The target is the tRNA threonylcarbamoyladenosine biosynthesis protein TsaE from Pseudomonadota.

Target sequence: MIDLIGEEKMLAFAGQCSSVFANAVIDGGLIFLEGDLGAGKTTFSRGLMRGFGHVGPVKSPTYTLVETYDVLTSQQEASQLTVCHFDLYRLGDPEELEFMGIRDYLESGHLCLMEWADKGLGLLPAADLVLSITDIEDGRQLTWQAGTEKGQLWCEQLNQIEV

Starting minibinder, the first reference: MSPSYRELLRLMREIKRENLLDPAERKELQKHFAKVAQRYYADPGESAERMIEALIRIAREIIREKRRERRRQ

Folding the sequences together gives this model.
């Protein structure tokens, strides 16, 4: 767990997470990003994408359900990674995910970052990692919990981050 | 959720439940559905409704043709 005082600390932490998650180039990964509306999920996502070297706006795809980003990792000889950012807030029925081909996103070696994942209950596998953002007096508190061995490795690395 | 979008979902469930499509056909239908769903959520209105109705017609044709093929075998 980490307490992040102010937006710049959130962006800095999220940026360092890009190094942790970069091994998703090998076989992908699924991250659930939890938090109430306005908790800082978009700020975290922006920091993460900047850490991957993305230039441009990053916002939650609340109205489009998914947005994809092709980035280059700094792992040995810069490998291409596709990051799929989902926001299921407006999802009406979990089966819509299946009809959209969610299995292709999850099985294509992409890093999938998913907001409001409970809207897809029944159609989503266990996440490798659940990141939870809650308000504290002067900022945000981030916690992380592994759901798989990949997530456990990520948690060990996340525990090492200082901002 | 609009009545037309609800009907589209019903048809998509029917196609899935009866396993009417091979993998390539399923992937193509999924691409069309994704475009319609994204439009519907982003900008509901006449244009979205026309896209929904077009896909409903395609879904109904798929069901009719594939059921007919099964009966002839």
């Amino acid at each position: 767990m980490i307490d992040l005082i102010g937006e710049e600390k959130m962006l800095a932490f999220a940026g360092q997470c890009s190094s942790v998650f970069a091994n998703a180039v090998i076989d992908g990964g699924l991250i659930f990003l939890e938090g109430d509306l306005g908790a800082g999920k978009t700020t975290f996502s922006r920091g993460l994408m900047r850490g991957f070297g993305h230039v441009g706006p990053v916002k939650s795809p609340t109205y489009t359900l998914v947005e994809t980003y092709d980035v280059l990792t700094s792992q040995q000889e810069a490998s291409q990674l596709t990051v799929c950012h989902f926001d299921l807030y407006r999802l009406g029925d979990p089966e819509e995910l299946e009809f959209m081909g969610i299995r292709d996103y999850l099985e294509s070696g992409h890093l999938c970052l998913m907001e409001w994942a409970d809207k897809g209950l029944g159609l989503l596998p266990a996440a490798d990692l659940v990141l939870s953002i809650t308000d504290i007096e002067d900022g945000r508190q981030l916690t992380w919990q592994a759901g798989t061995e990949k997530g456990q490795l990520w948690c060990e690395q996340l525990n090492q981050i200082e901002v | 959720m609009s009545p037309s979008y609800r009907e589209l979902l019903r048809l998509m469930r029917e196609i899935k439940r009866e396993n009417l499509l091979d993998p390539a056909e399923r992937k193509e239908l999924q691409k069309h559905f994704a475009k319609v769903a994204q439009r519907y959520y982003a900008d509901p209105g006449e244009s979205a409704e026309r896209m929904i109705e077009a896909l409903i017609r395609i879904a109904r044709e798929i069901i009719r043709e594939k059921r007919r093929e099964r009966r002839r075998q």

All structures and effects here come from a structure prediction model, with nothing measured in a lab.

Problem: Binder Lys16, on helix 1, forms salt bridges with target Glu95 and Glu98, while Ala37, on helix 2, has no steady contact. What do K16F and A37H do?

Solution: The modelled interaction gets much stronger, and this variant becomes the reference. Phe16 lies against target Glu98 and Phe99, and His37 reaches Leu65, Glu96 and Met100. Covering this largely nonpolar patch probably outweighs the lost salt bridges, though neither edit is tested alone.

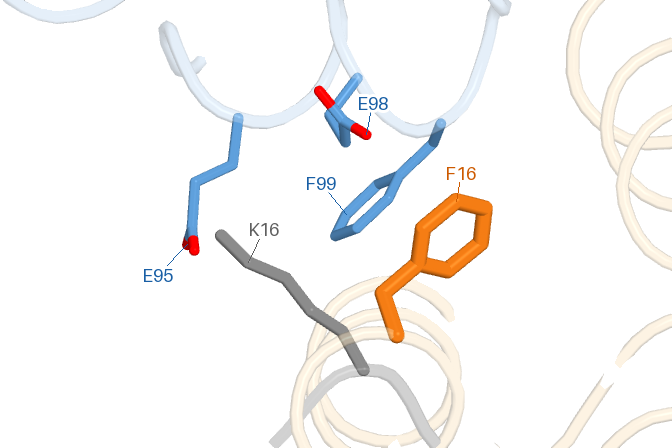
K16F beside target Glu95, Glu98 and Phe99, with the old side chain gray, the new one orange and target residues blue. Here and below, any dashes link polar atoms that lie close in one sampled model; some don't hold up in repeat predictions, and the text doesn't count them.

Problem: Binder Arg13 pairs with target Asp93 and Glu95. Binder Gln30 hydrogen-bonds to the target's Glu98 backbone and touches Phe99, Met100 and Gly101. How do R13H and Q30S fare?

Solution: They make the modelled interaction much weaker. His13 only hydrogen-bonds to target Glu95, while Ser30 bonds to the Phe99 backbone and touches Met100. Losing a positive charge beside acidic residues is a likely cost.

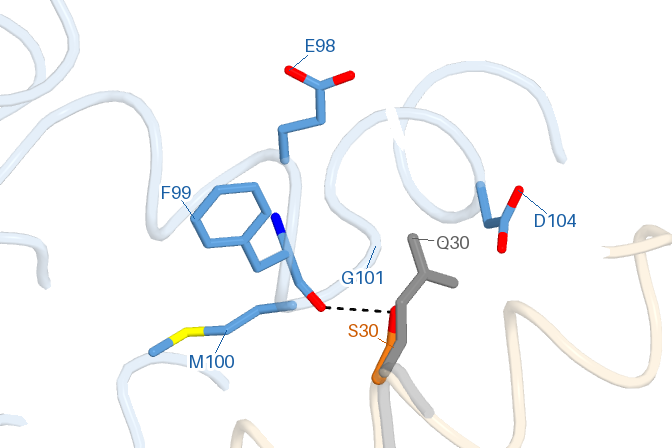
Q30S near target Glu98, Phe99, Met100 and Gly101.

Problem: R17H replaces a salt-bridge partner of target Glu95, and Q38D replaces a glutamine resting on target Tyr63. What follows?

Solution: The modelled interaction weakens. His17 hydrogen-bonds to target Glu95, and Asp38 only grazes Tyr63, Thr64 and Met100. Both edits make the binder more negative, which probably suits this acidic site poorly.

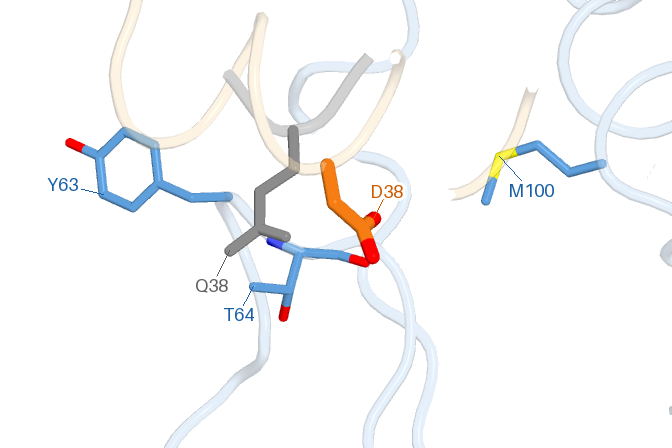
Q38D with target Tyr63, Thr64 and Met100.

Problem: Binder Leu9 touches target Phe99, Gln38 touches Tyr63, Tyr41 hydrogen-bonds to Glu96, and Arg26 has no steady partner. What comes of L9Y, R26H, Q38Y and Y41F?

Solution: A much weaker modelled interaction results. The binder cannot be placed reliably, so contacts offer no explanation. Crowding by the new tyrosines or loss of the Tyr41 hydroxyl could contribute.

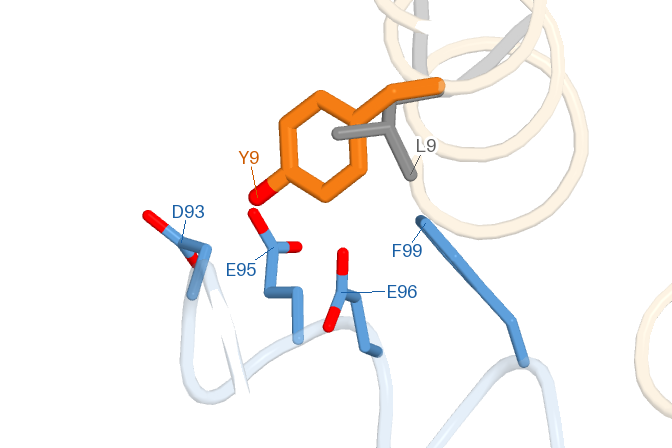
L9Y near target Asp93, Glu95, Glu96 and Phe99.

Problem: Binder Leu9 meets target Phe99, and Phe33 covers Glu96, Phe99 and Met100. Binder His32 and Arg67 make no lasting contact. What is the effect of L9M, H32K, F33Y and R67K?

Solution: The modelled interaction gets stronger, and all four edits enter the reference. Met9 spans target Asp93, Glu96 and Phe99, Tyr33 keeps the old ring's partners, and binder Tyr41 now leans on Glu96. The flexible methionine may fit the surface better, but its share cannot be separated.

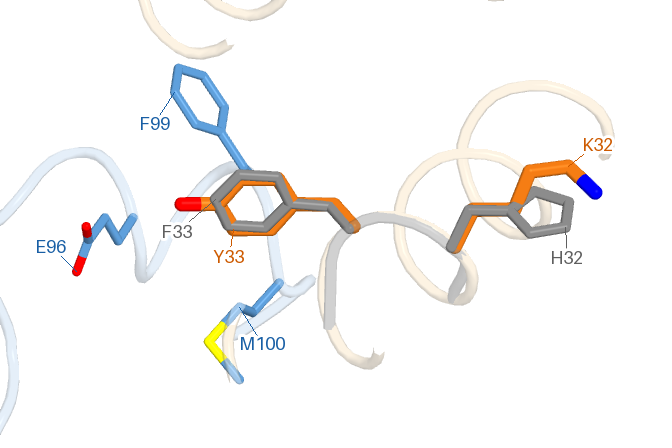
F33Y and H32K with target Glu96, Phe99 and Met100.

Problem: Y33F removes the hydroxyl from the ring over target Glu96, Phe99 and Met100, while Q38E changes a residue touching target Thr64. How does this variant compare?

Solution: Its modelled interaction is much weaker, with no dependable bound arrangement. Earlier references accommodate Phe33, so suspicion falls on the added negative charge, as with Asp38.

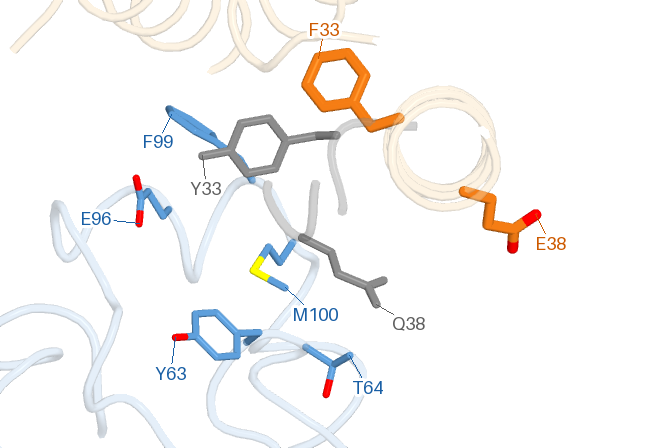
Y33F and Q38E laid onto the reference's pose, with target Tyr63, Thr64, Glu96, Phe99 and Met100.

Problem: Binder Tyr5 lies against target Glu96 and hydrogen-bonds to it, while Gln30 contacts the target from Glu98 to Gly101. What happens with Y5L and Q30N?

Solution: The modelled interaction becomes far weaker. Asn30 keeps the glutamine's partners, but Leu5 has none. Binder His37 and Tyr41 also lose contacts with target Glu96, although Tyr33 gains a hydrogen bond to it. Disruption around Glu96 seems the likelier cause.

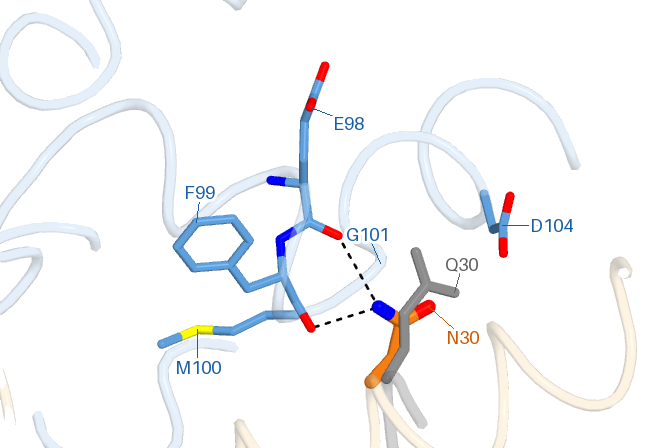
Q30N beside target Glu98, Phe99, Met100 and Gly101.

Problem: Binder Tyr5, His37 and Tyr41 all hydrogen-bond to target Glu96. His37 also touches target Leu65 and Met100, and Ala34 grazes Met100. What do Y5N, A34S, H37R and Y41D bring?

Solution: Together they leave the modelled interaction much weaker. Arg37 gains a salt bridge to target Glu96 and a bond to the Arg90 backbone, but Asn5 loses contact, Asp41 touches Tyr63 instead, and Ser34 still only grazes Met100. The new charge pair apparently cannot replace the lost ring packing.

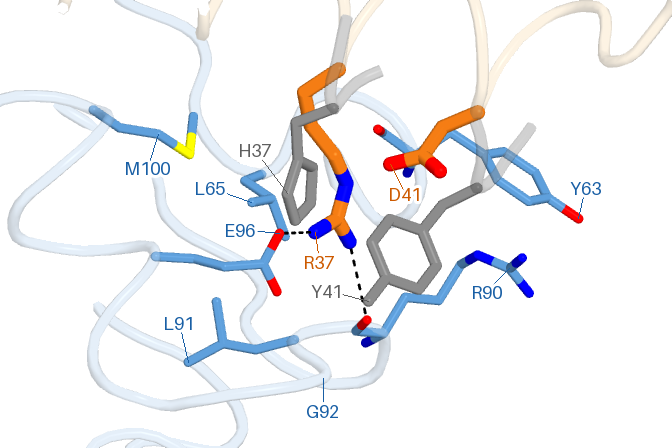
H37R and Y41D with target Tyr63, Leu65, Arg90, Glu96 and Met100.

Problem: Q30A and H37L remove side chains that hydrogen-bond to the target's Glu98 backbone and Glu96, respectively, and that both touch Met100. What is the result?

Solution: The modelled interaction is about unchanged, and the reference stays. Leu37 still covers target Leu65, Glu96 and Met100, and Ala30 touches Met100. Retained packing, plus new bonds from binder Gln38 and Tyr41 to the target backbone, may offset the losses.

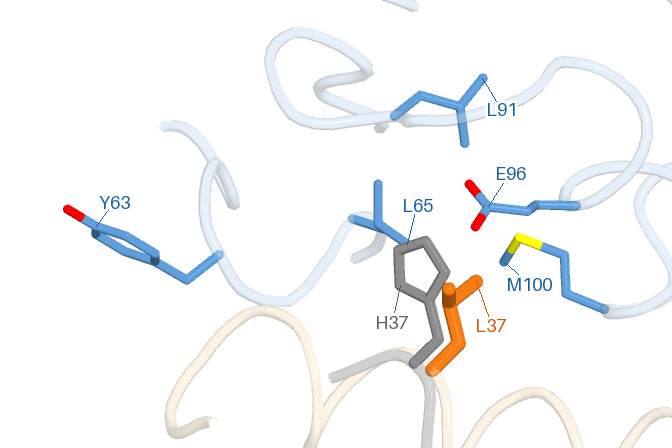
H37L near target Leu65, Glu96 and Met100.

Problem: Neither binder Arg6, on helix 1, nor Glu28, on helix 2, steadily contacts the target. What do R6Q and E28A do?

Solution: The modelled interaction grows stronger, making this variant the reference. Neither new residue has a steady partner, so direct contacts do not explain the gain. Among nearby shifts, binder Tyr33 gains a hydrogen bond to target Glu96, and His37 gains one to the Arg90 backbone.

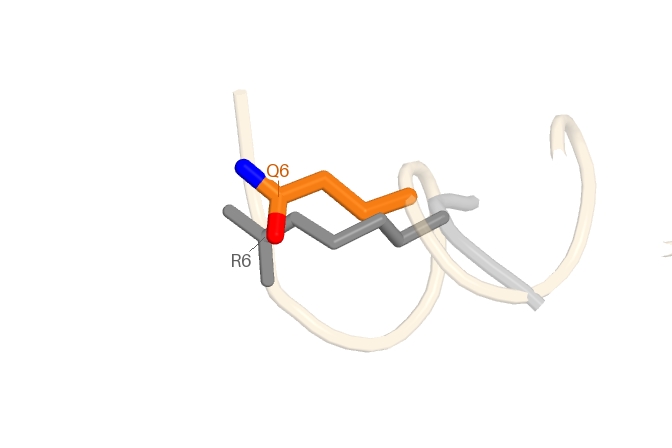
R6Q, with no target residue close enough to be drawn.

Problem: Binder Tyr33 contacts target Glu96, Phe99 and Met100, and His37 contacts Leu65, Arg90 and Met100. How do Y33V and H37V fare?

Solution: The modelled interaction gets much weaker. Val33 retains only target Phe99, and Val37 scarcely reaches the surface. Valine is probably too short here, and its branching is also unfavorable in a helix.

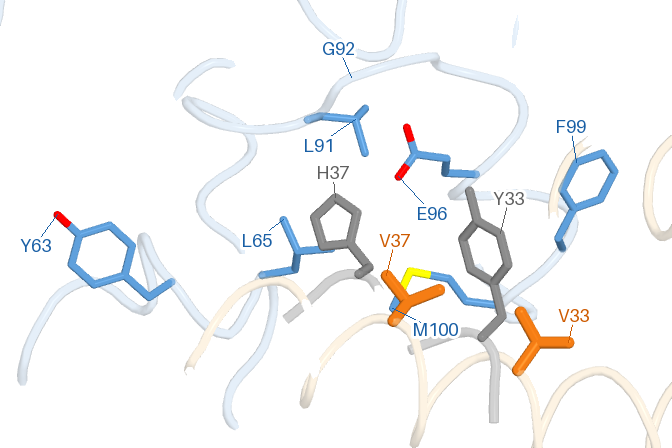
Y33V and H37V with target Leu65, Glu96, Phe99 and Met100.

Problem: R13D reverses the charge paired with target Glu95, and F16L replaces the ring on target Glu98 and Phe99. What happens?

Solution: The modelled interaction is far weaker, and the binder's placement becomes uncertain. Repulsion between Asp13 and the target's acids is plausible, perhaps compounded by losing the ring.

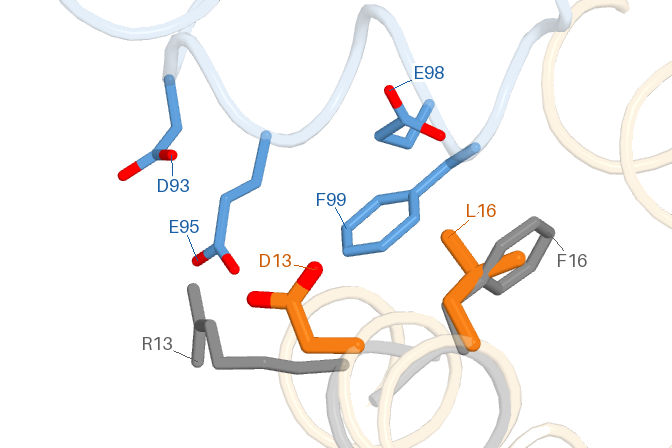
R13D and F16L laid onto the reference's pose, with target Asp93, Glu95, Glu98 and Phe99.

Problem: Binder Arg13 and Arg17 both form salt bridges with target Glu95. What follows from R13Q and R17V?

Solution: This pair makes the modelled interaction much weaker. Gln13 merely brushes target Glu95 and Phe99, and Val17 has no steady partner. No acid is introduced, which suggests that the salt bridges themselves matter.

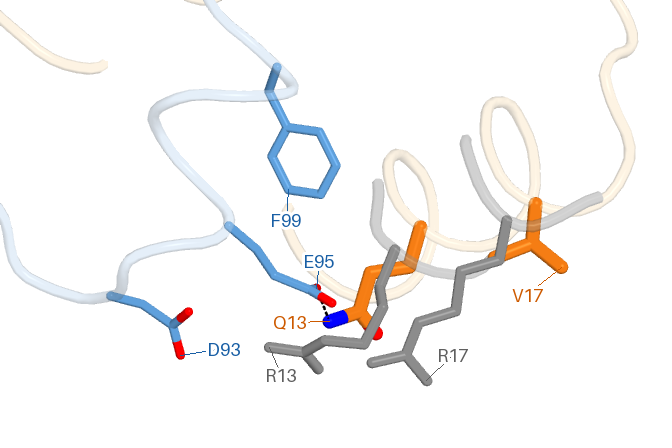
R13Q and R17V near target Asp93, Glu95 and Phe99.

Problem: Binder Phe16 rests on target Glu98 and Phe99, and His37 on Leu65, Arg90 and Met100. How does a variant with F16K and H37M compare?

Solution: It has a much weaker modelled interaction. Lys16 regains salt bridges to target Glu95 and Glu98, but binder Arg17 loses its own, and Met37 only skims Glu96. As in the first variant, packing at these positions appears worth more than lysine's charge.

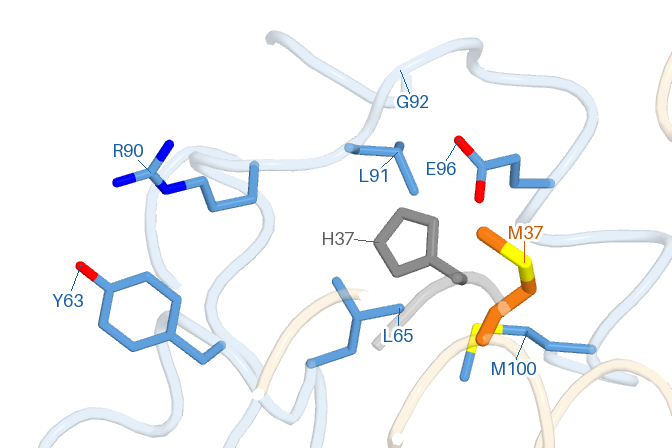
H37M beside target Leu65, Arg90, Glu96 and Met100.

Problem: Binder Ala34 sits against target Met100, and Ala42 against Tyr63. What is the effect of A34S and A42T?

Solution: The modelled interaction gets weaker. Thr42 keeps target Tyr63, but Ser34 hardly meets Met100, and the hydrogen bonds of binder Tyr33 and His37 disappear. Larger, more polar residues may disturb the seating of helix 2.

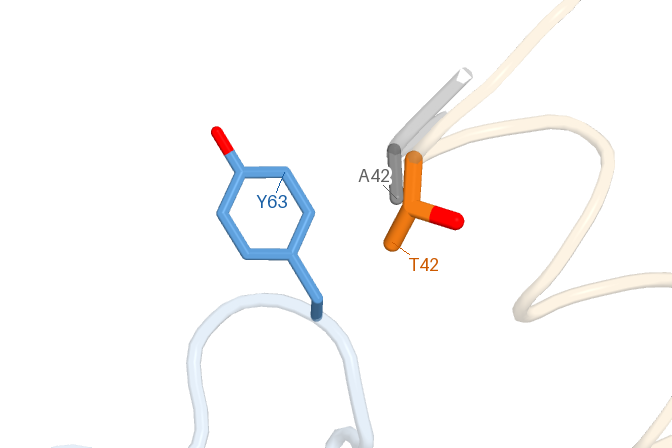
A42T with target Tyr63.

Problem: Binder Gln30 hydrogen-bonds to the target's Glu98 backbone and touches Phe99 through Gly101, while Tyr33 bonds to Glu96. What do Q30L and Y33F do?

Solution: They weaken the modelled interaction greatly. Leu30 touches only target Phe99, Phe33 keeps its packing, and both hydrogen bonds vanish. Since Ala30 is tolerated alongside Leu37, leucine's shape or the missing Tyr33 hydroxyl may matter more than the glutamine's bond.

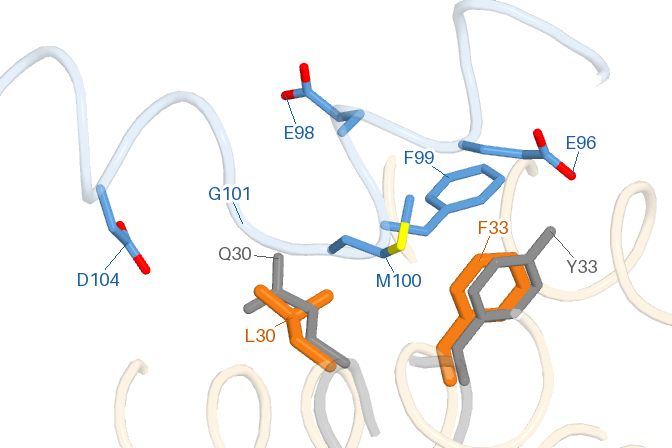
Q30L and Y33F with target Glu96, Glu98, Phe99, Met100 and Gly101.

Problem: Binder His37 bonds to the target's Arg90 backbone and touches Leu65 and Met100, while Gln38 meets Tyr63. What comes of H37F and Q38Y?

Solution: The modelled interaction ends up weaker. Phe37 nestles against target Leu65, Leu91, Glu96 and Met100, and Tyr38 touches Thr64. Leu37 also lacks a hydrogen bond yet is tolerated, so added bulk is a likelier cause than that loss alone.

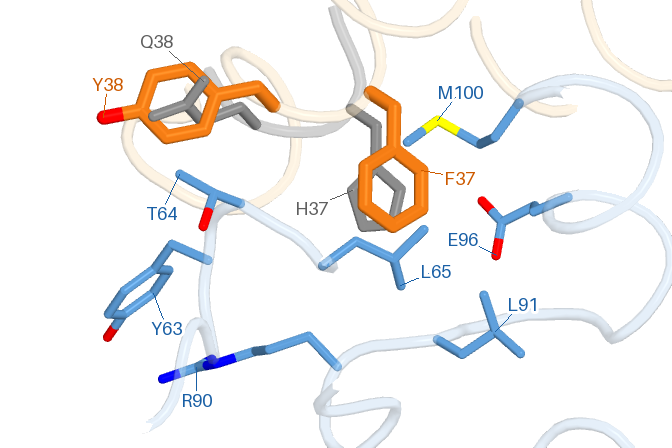
H37F and Q38Y near target Tyr63, Thr64, Leu65, Arg90, Leu91, Glu96 and Met100.

The best design carries R6Q, L9M, K16F, E28A, H32K, F33Y, A37H and R67K, and its modelled interaction is much stronger than the starting design's, with a confidently predicted interface.

Final sequence: MSPSYQELMRLMREIFRENLLDPAERKALQKKYAKVHQRYYADPGESAERMIEALIRIAREIIREKKRERRRQ

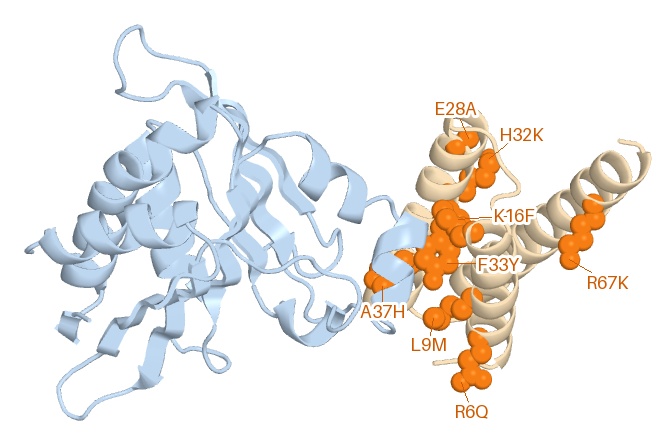
The whole final complex, with the target pale blue, the binder pale orange and side chains that differ from the start as orange spheres.

The predictions favor a binder that covers the target's Leu65, Phe99 and Met100 while pairing with the neighboring acids. On helix 1, that means an aromatic ring at position 16, arginines at 13 and 17 facing target Glu95, and Tyr5 and Met9 against target Glu96. On helix 2, they favor tyrosine at 33, a medium-sized packing residue such as histidine at 37, Tyr41 near target Tyr63 and Arg90, glutamines at 30 and 38, and small alanines at 34 and 42. Ala30 with Leu37 is a tolerated alternative.

The predictions disfavor acids at binder positions 13, 38 and 41, removal of the arginines facing target Glu95, smaller replacements for the interface rings, and tyrosine at 38. Every variant combines edits, so each preference for a single position remains an inference.